The target is an Impact N-terminal domain-containing protein, possibly just one domain of it: MQKFESIISDRGSKYAVSGGPCHSADEAKVFIKTLCKSKKFAKATHNTWAFLSEDGPVKNDDGESGAGMVIVRMLEREELMGHIIVVTRWYGGKHLGGDRFRHVQDAVRYYLDNAL

The starting binder is a nanobody (VHH): QVQLVESGGGLVQAGGSLRLSCAASGSSISDYDVGWYRQAPGKQRELVAAIEGGINIGYGDFVKGRFTISRGNAKNTVYLQMNSLSVEDTAVYYCAAAPQSPELSGLRYWGQGTQVTVSS

Predicted complex (target, then binder):
């Protein structure tokens, strides 16, 4: 598991990005459980994630509707299989509108550029 | 698409309260980011309150705990409870809905607005 914390801050919202090998929904559950052993991540507003399996994309918005698909599309563009990316947001009390999707893109890009 | 109709505006004395309603039809509001905006004469439309991603609630700085946004999914309605009103709150209040989709994030549906007038 690689983690990059404090990668984006906007209007009080904070972002982190994490990732590692993942080939099944069960491995994704274990990955998220491991991430959330940290209280900081367990208390995050959203731990949105996706990975690509041989049977298609697997994703979870975790309450940030639409954000999981952003991750899926970026993994598809990179042709990156068997690797989970988790975008973590701590909500800061101000709505971001469409910028919240841009931040998901930027977080995934940061992971792709720095972890692989 | 979604259609929005506001109600509940009117004349109220300073210090008073109003509850605005925004009835939606054509689609379920649970599929949208929903919110309230206001516009006073000669001013830009400004955010009052919004519900994003289904659960994240944000308010404009001027609200200072006086207003509460909520929604009733069974009634397909968005509400704005406004307390401790002042003359600065006089404006047309608009309900808005935006798709929860990255490719449509610039698209927004507006109601016709409801006038709120606060007298001193």

Residues are numbered sequentially along each chain, not by an antibody scheme, and belong to the binder unless marked as the target's. All structures and binding changes here are computational predictions, not experimental observations.

The site combines two target loops, G63 to G66 and Y91 to G97, with neighboring strands and helices. In the starting complex, the nanobody's CDR2 spans target H46, Y91 and H95 and reaches target R100, which also forms a salt bridge with D33 of CDR1. In the framework, L47 rests against target H95 and D61 pairs with target K94. CDR3 meets target S65, V70, R73 and F101. Each step makes one substitution in the best design so far and is compared with that design.

## Step 1: G58A

When G58A is introduced, the predicted complex is about as tight as before. In CDR2, G58 hydrogen bonds through its backbone to target Y91. Alanine loses that bond and leans on target H95, while A50 loses its own contact with that histidine. The gains and losses may simply cancel, and the starting design is kept.

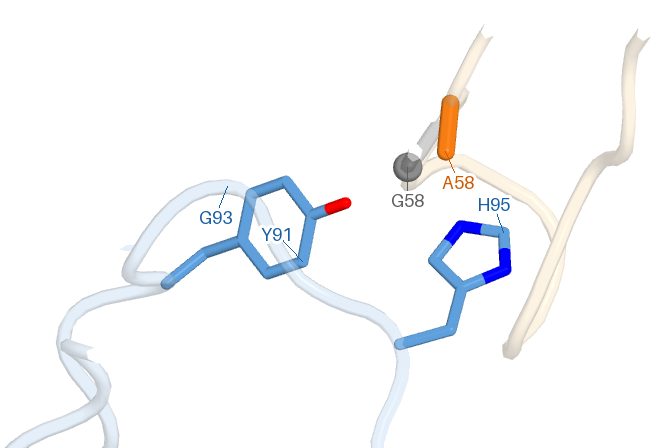
G58A beside target Y91, G93 and H95, with the old side chain in gray, the new one in orange and target residues in blue. In every panel, a dashed line is a polar contact in that particular model; the discussion ignores those that don't recur across predictions.

## Step 2: N56V

The model's output for N56V is greatly impaired binding. N56, in CDR2, hydrogen bonds to target H46 and lies against the ring of target Y91. Valine has no polar side-chain group to make that bond, a plausible cause, although the variant cannot be placed reliably enough to read its contacts.

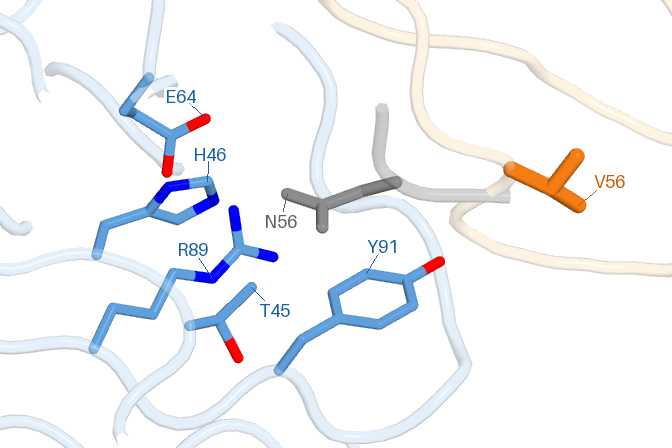
N56V laid onto the earlier design's pose, near target H46, R89 and Y91.

## Step 3: G58K

Checked in silico, G58K looks like a major downgrade. A long, charged side chain replaces the glycine whose backbone bonds to target Y91, and no dependable binding geometry emerges. Since alanine is tolerated here, lysine probably exceeds the available room.

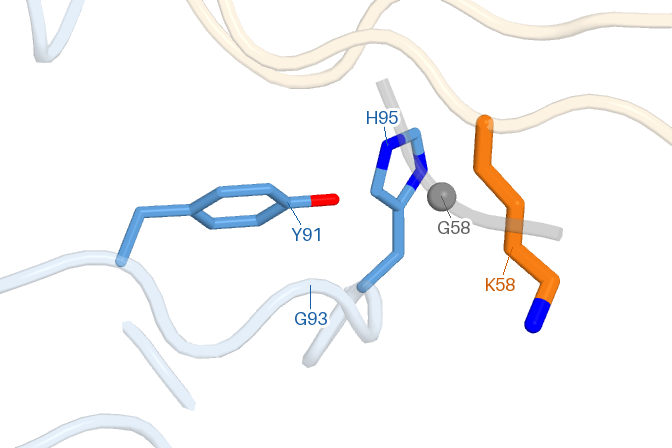
G58K with target Y91, G93 and H95.

## Step 4: E52S

With E52S, the modelled complex is far weaker. E52 of CDR2 sits against target H95 and R100 and hydrogen bonds to the backbone of target L96 and G97. The variant's position on the target is uncertain, but serine is likely too short to reach those backbone groups, and it lacks the charge that suits a neighboring arginine.

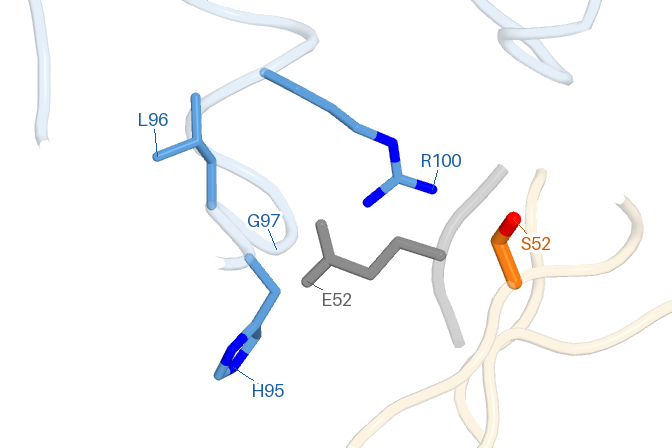
E52S overlaid on the earlier design's pose, with target H95, L96, G97 and R100.

## Step 5: A98E

For A98E, the model predicts improved binding. A98, in CDR3, has no consistent contact with the target, whereas glutamate reaches target H95 and hydrogen bonds to it. Other contacts appear as well: D33 settles against the same histidine, the Y59 backbone bonds to target K94, and P102 meets target G66.

A carboxylate is a good partner for a histidine ring NH, and securing this ring may help seat the surrounding interface. A98E is carried forward in the best design so far.

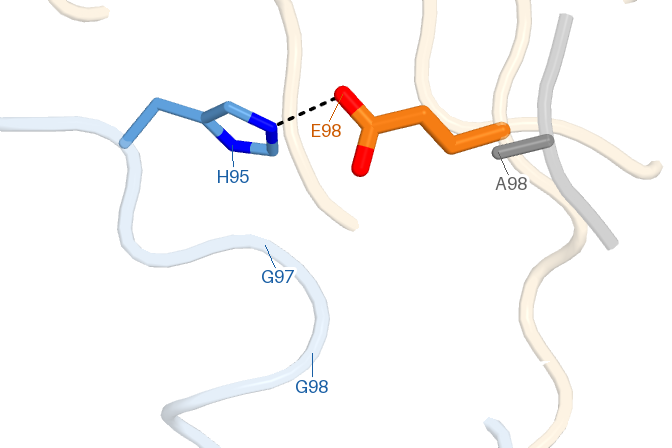
A98E with target H95, G97 and G98.

## Step 6: A50L

In silico, A50L looks like a wash. Both alanine and leucine at this CDR2 position rest on target H95, and elsewhere E103 loses its packing against target R73. The larger side chain apparently fits but finds no new partner, so A50 stays.

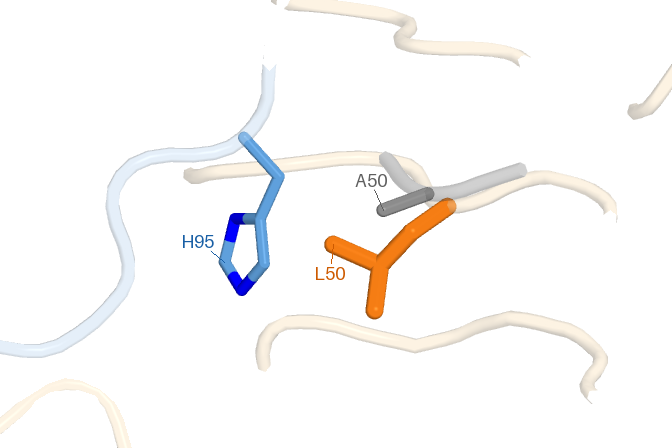
A50L next to target H95.

## Step 7: Y59Q

Introducing Y59Q makes the predicted complex much weaker. Y59, in CDR2, bonds to target K94 through its backbone, and the variant yields no trustworthy arrangement. Glutamine has the same backbone groups, so that contact does not explain the loss. The aromatic ring may instead support the nanobody's local structure.

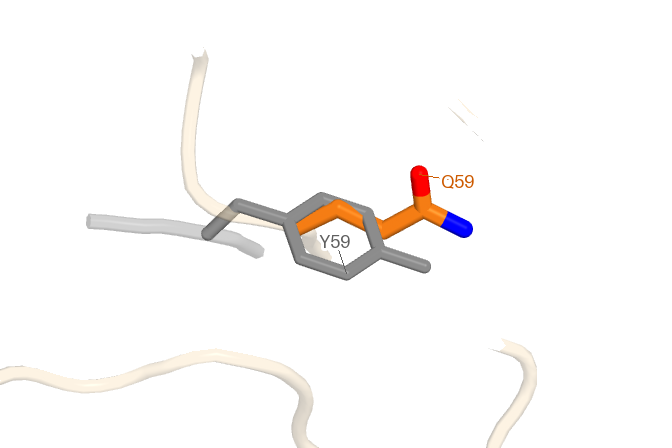
Y59Q, with no target residue close enough to be drawn.

## Step 8: Q100L

The model reports impaired binding for Q100L. In CDR3, Q100 both touches target S65 and hydrogen bonds to it, while leucine only grazes target S65, R100 and F101. A hydrophobic side chain seems to give up the polar bond without fitting closely enough to compensate.

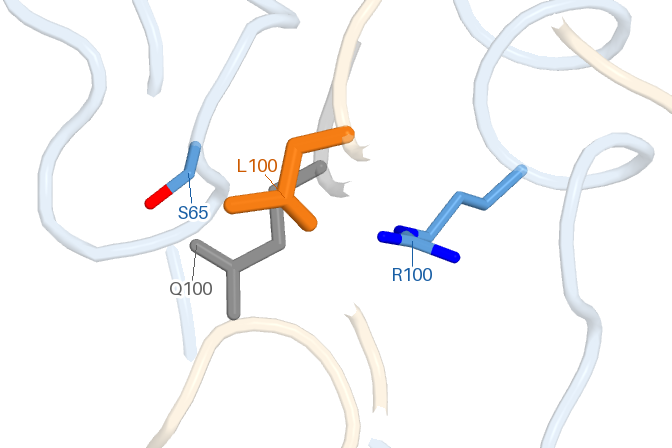
Q100L with target S65 and R100.

## Step 9: G58H

Evaluated computationally, G58H is a large step down. Histidine keeps the backbone bond to target Y91 and adds packing against target G93, K94 and H95. However, target K94 loses both its hydrogen bond with Y59 and its salt bridge with D61, and E103 no longer packs against target R73.

Together with the alanine and lysine results, this suggests a size limit at position 58. A bulky residue can make contacts of its own while displacing more useful ones.

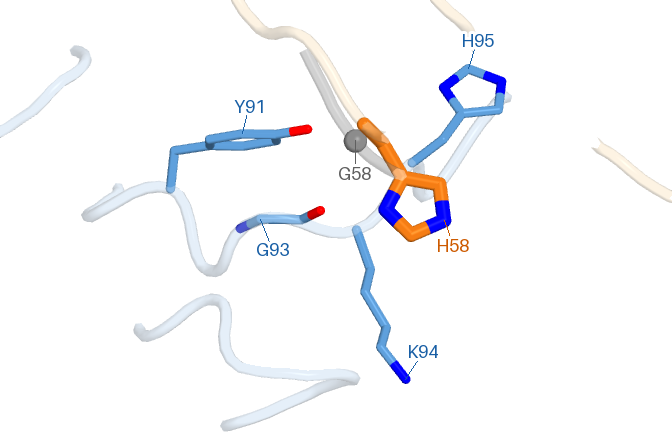
G58H among target Y91, G93, K94 and H95.

## Step 10: I57W

When I57W is introduced, the computed complex is far weaker. I57 of CDR2 makes a backbone hydrogen bond to target Y91, and with tryptophan the model finds no convincing way to seat the binder. The large indole might disturb this close backbone approach, but the contacts cannot establish that.

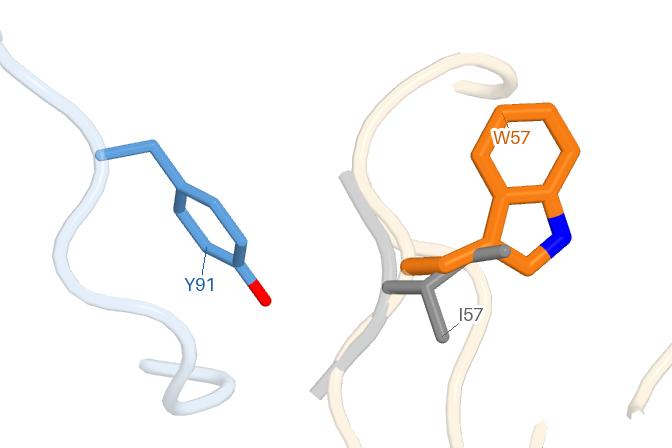
I57W beside target Y91.

## Step 11: G53Q

The prediction for G53Q is reduced binding. G53, in CDR2, only brushes target G63 and R100. Glutamine lies along target G63, E64 and S65 and hydrogen bonds to the latter two, including the serine's backbone.

Meanwhile, E52 loses its bond to the backbone of target G97, I57 its backbone bond to target Y91, and E103 its packing against target R73. Accommodating glutamine at one target loop appears to pull CDR2 away from the other.

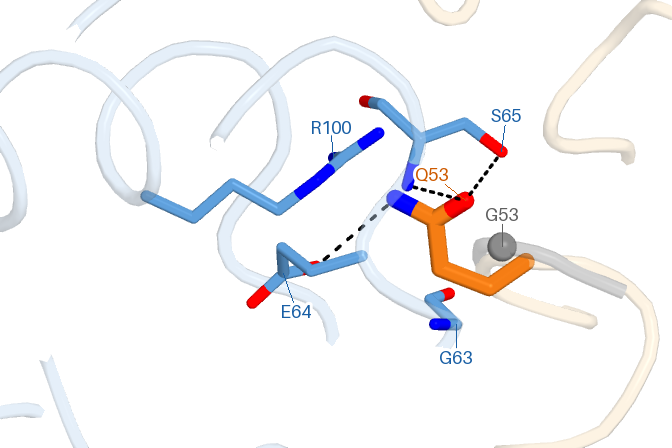
G53Q with target G63, E64, S65 and R100.

## Step 12: Y59N

Checked in silico, Y59N looks like a downgrade. The backbone bond to target K94 disappears, leaving asparagine in glancing contact with target G93 and K94. D33 also loses its packing against target H95, and E52 its salt bridge with target R100. The predicted penalty is smaller than with glutamine, but both results suggest that tyrosine helps hold this segment in position.

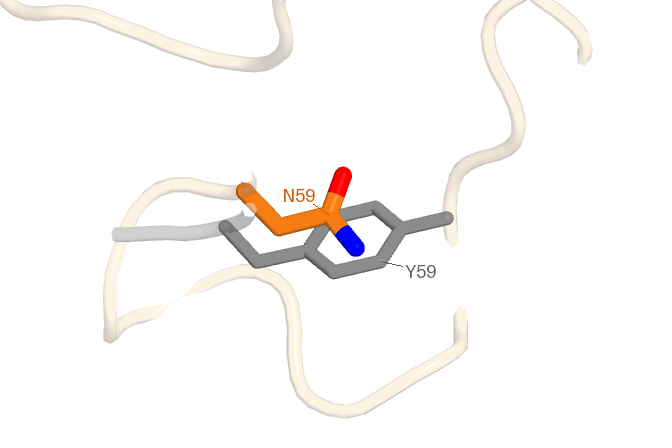
Y59N, with no target residue near enough to appear.

## Step 13: E52V

With E52V in place, the predicted complex is much weaker. In the best design so far, E52 forms salt bridges with target R89 and R100 and hydrogen bonds to target H95 and the backbone of target L96 and G97. Valine's side chain can supply none of these, and the variant has no reliable placement.

As with serine, losing the carboxylate is the likely cause. Its interactions seem to outweigh any repulsion from nearby target E64.

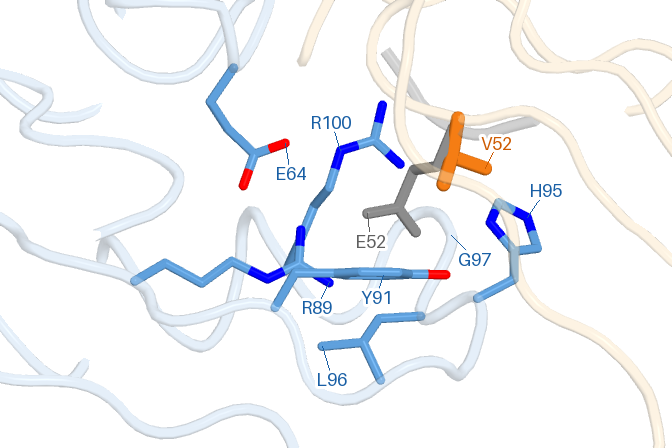
E52V laid onto the earlier design's pose, among target E64, R89, H95, L96, G97 and R100.

## Step 14: G53S

The model's output for G53S is improved binding. Serine keeps glycine's faint contacts with target G63 and R100 and adds equally faint ones with target E64 and S65, which hardly explains the gain. It may restrict the flexible loop while being small enough to avoid the disruption seen with glutamine. G53S joins A98E in the best design so far.

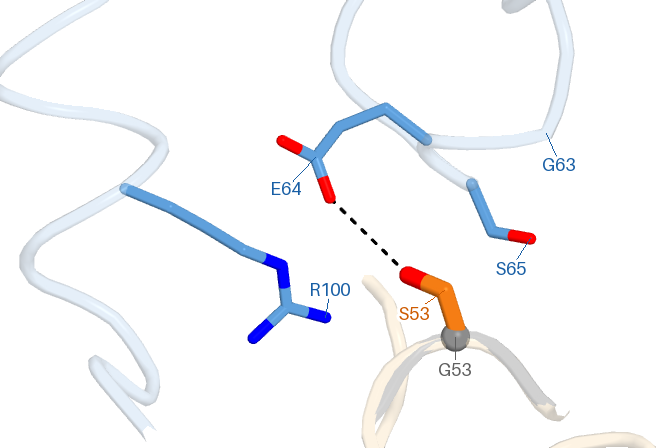
G53S with target G63, E64, S65 and R100.

## Step 15: I55G

In silico, I55G is a severe downgrade. I55 of CDR2 rests against target H46, whereas glycine makes no lasting contact. E52 also loses its salt bridge with target R89 and its bonds to the backbone of target L96 and G97. Removing the hydrophobic side chain probably loosens the loop enough to unseat a residue three positions away.

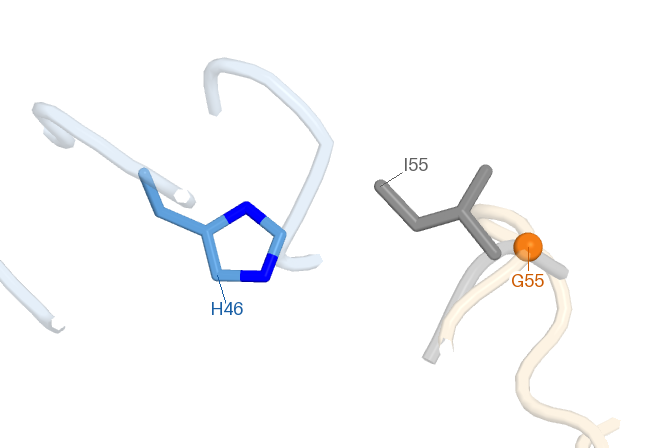
I55G next to target H46.

## Step 16: Q100D

When Q100D is introduced, the modelled complex is far weaker. Aspartate still touches target S65 but, like leucine, lacks glutamine's hydrogen bond to it. Both replacements are shorter than glutamine, so reach may matter. The larger penalty here could reflect the added cost of bringing a charge into the interface without a partner.

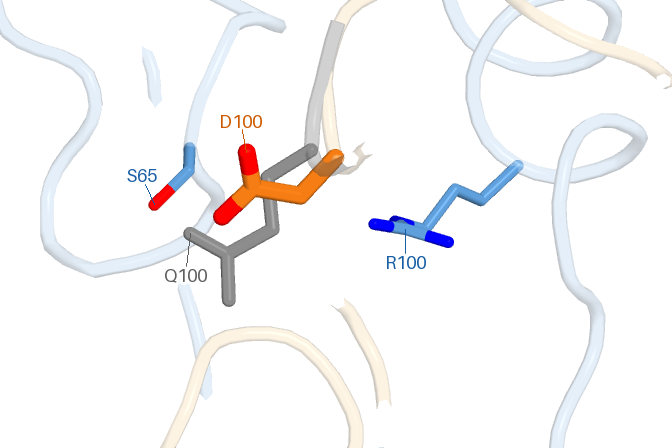
Q100D with target S65 and R100.

## Step 17: N56E

For N56E, the model predicts greatly impaired binding. Asparagine's hydrogen bond to target H46 and packing against target Y91 give way to a poorly defined complex. Glutamate can accept hydrogen bonds, but it is longer and brings a negative charge toward target E64, so polarity alone is apparently not enough.

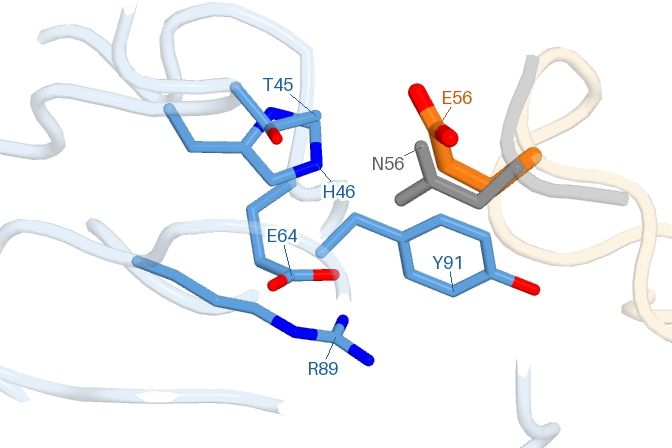
N56E with target T45, H46, E64, R89 and Y91.

## Step 18: N56A

Tested computationally, N56A looks like a large downgrade. A methyl group cannot hydrogen bond to target H46 and offers little surface to target Y91, and again the model settles on no clear binding mode. Because alanine is smaller than asparagine, crowding is unlikely to be the common problem at this position.

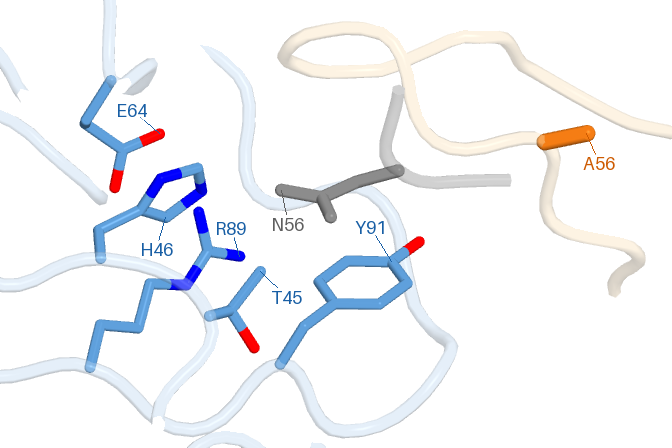
N56A overlaid on the earlier design's pose, near target H46, R89 and Y91.

## Step 19: N56L

Introducing N56L leaves the predicted complex much weaker. Leucine keeps the packing against target Y91 and adds target T45, while S53 gains a bond to the backbone of target G63. The hydrogen bond to target H46 is lost, however, along with E52's bond to the backbone of target G97 and E103's packing against target R73.

Leucine is close to asparagine in shape. Taken with valine, glutamate and alanine, it points to a need for a neutral amide of this particular length.

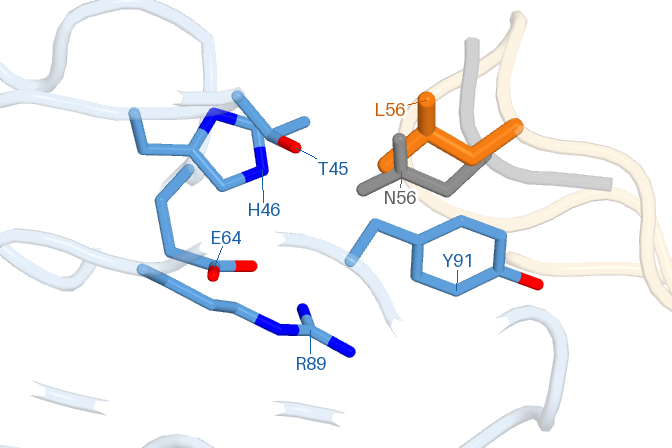
N56L with target T45, H46, E64, R89 and Y91.

## The resulting design

The best design overall is A98E/G53S: QVQLVESGGGLVQAGGSLRLSCAASGSSISDYDVGWYRQAPGKQRELVAAIESGINIGYGDFVKGRFTISRGNAKNTVYLQMNSLSVEDTAVYYCAAEPQSPELSGLRYWGQGTQVTVSS

It is predicted to bind far better than the starting design, and the modelled interface carries moderate confidence.

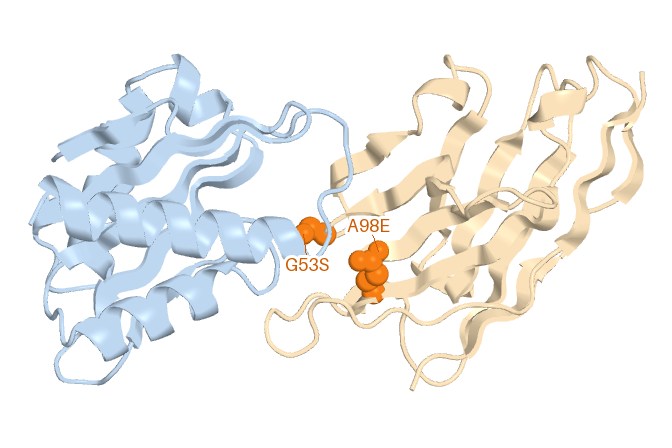
The whole final complex, with the target in pale blue, the binder in pale orange and the side chains of A98E/G53S as orange spheres.

## What this target wants from a binder

The predictions favor acidic side chains placed around target H95 and the nearby basic residues. E52 is central, linking target R89, R100 and H95 with the backbone of target L96 and G97. E98 adds a hydrogen bond to target H95, while D33, D61 and E103 pair with target R100, K94 and R73, respectively, although those three binder positions are not varied here. Placement matters, since acids at positions 56 and 100 are strongly disfavored. There the model prefers neutral amides: N56 for target H46 and Y91, and Q100 for target S65.

Around these polar contacts, the favored design packs I55 against target H46 and P102 against target G66, V70 and F101. The backbone of residues 57 to 59 runs close to target Y91 and K94, and does best among these variants with isoleucine at 57, glycine or alanine at 58, and tyrosine at 59. Serine is preferred at 53, while position 50 accepts alanine or leucine.

The predictions argue against removing the carboxylate at 52 or the side chain at 55, replacing the amides at 56 and 100, trading the ring at 59 for an amide, or putting large residues at 53, 57 or 58. A new contact is most promising when the existing hydrogen bonds and salt bridges survive alongside it.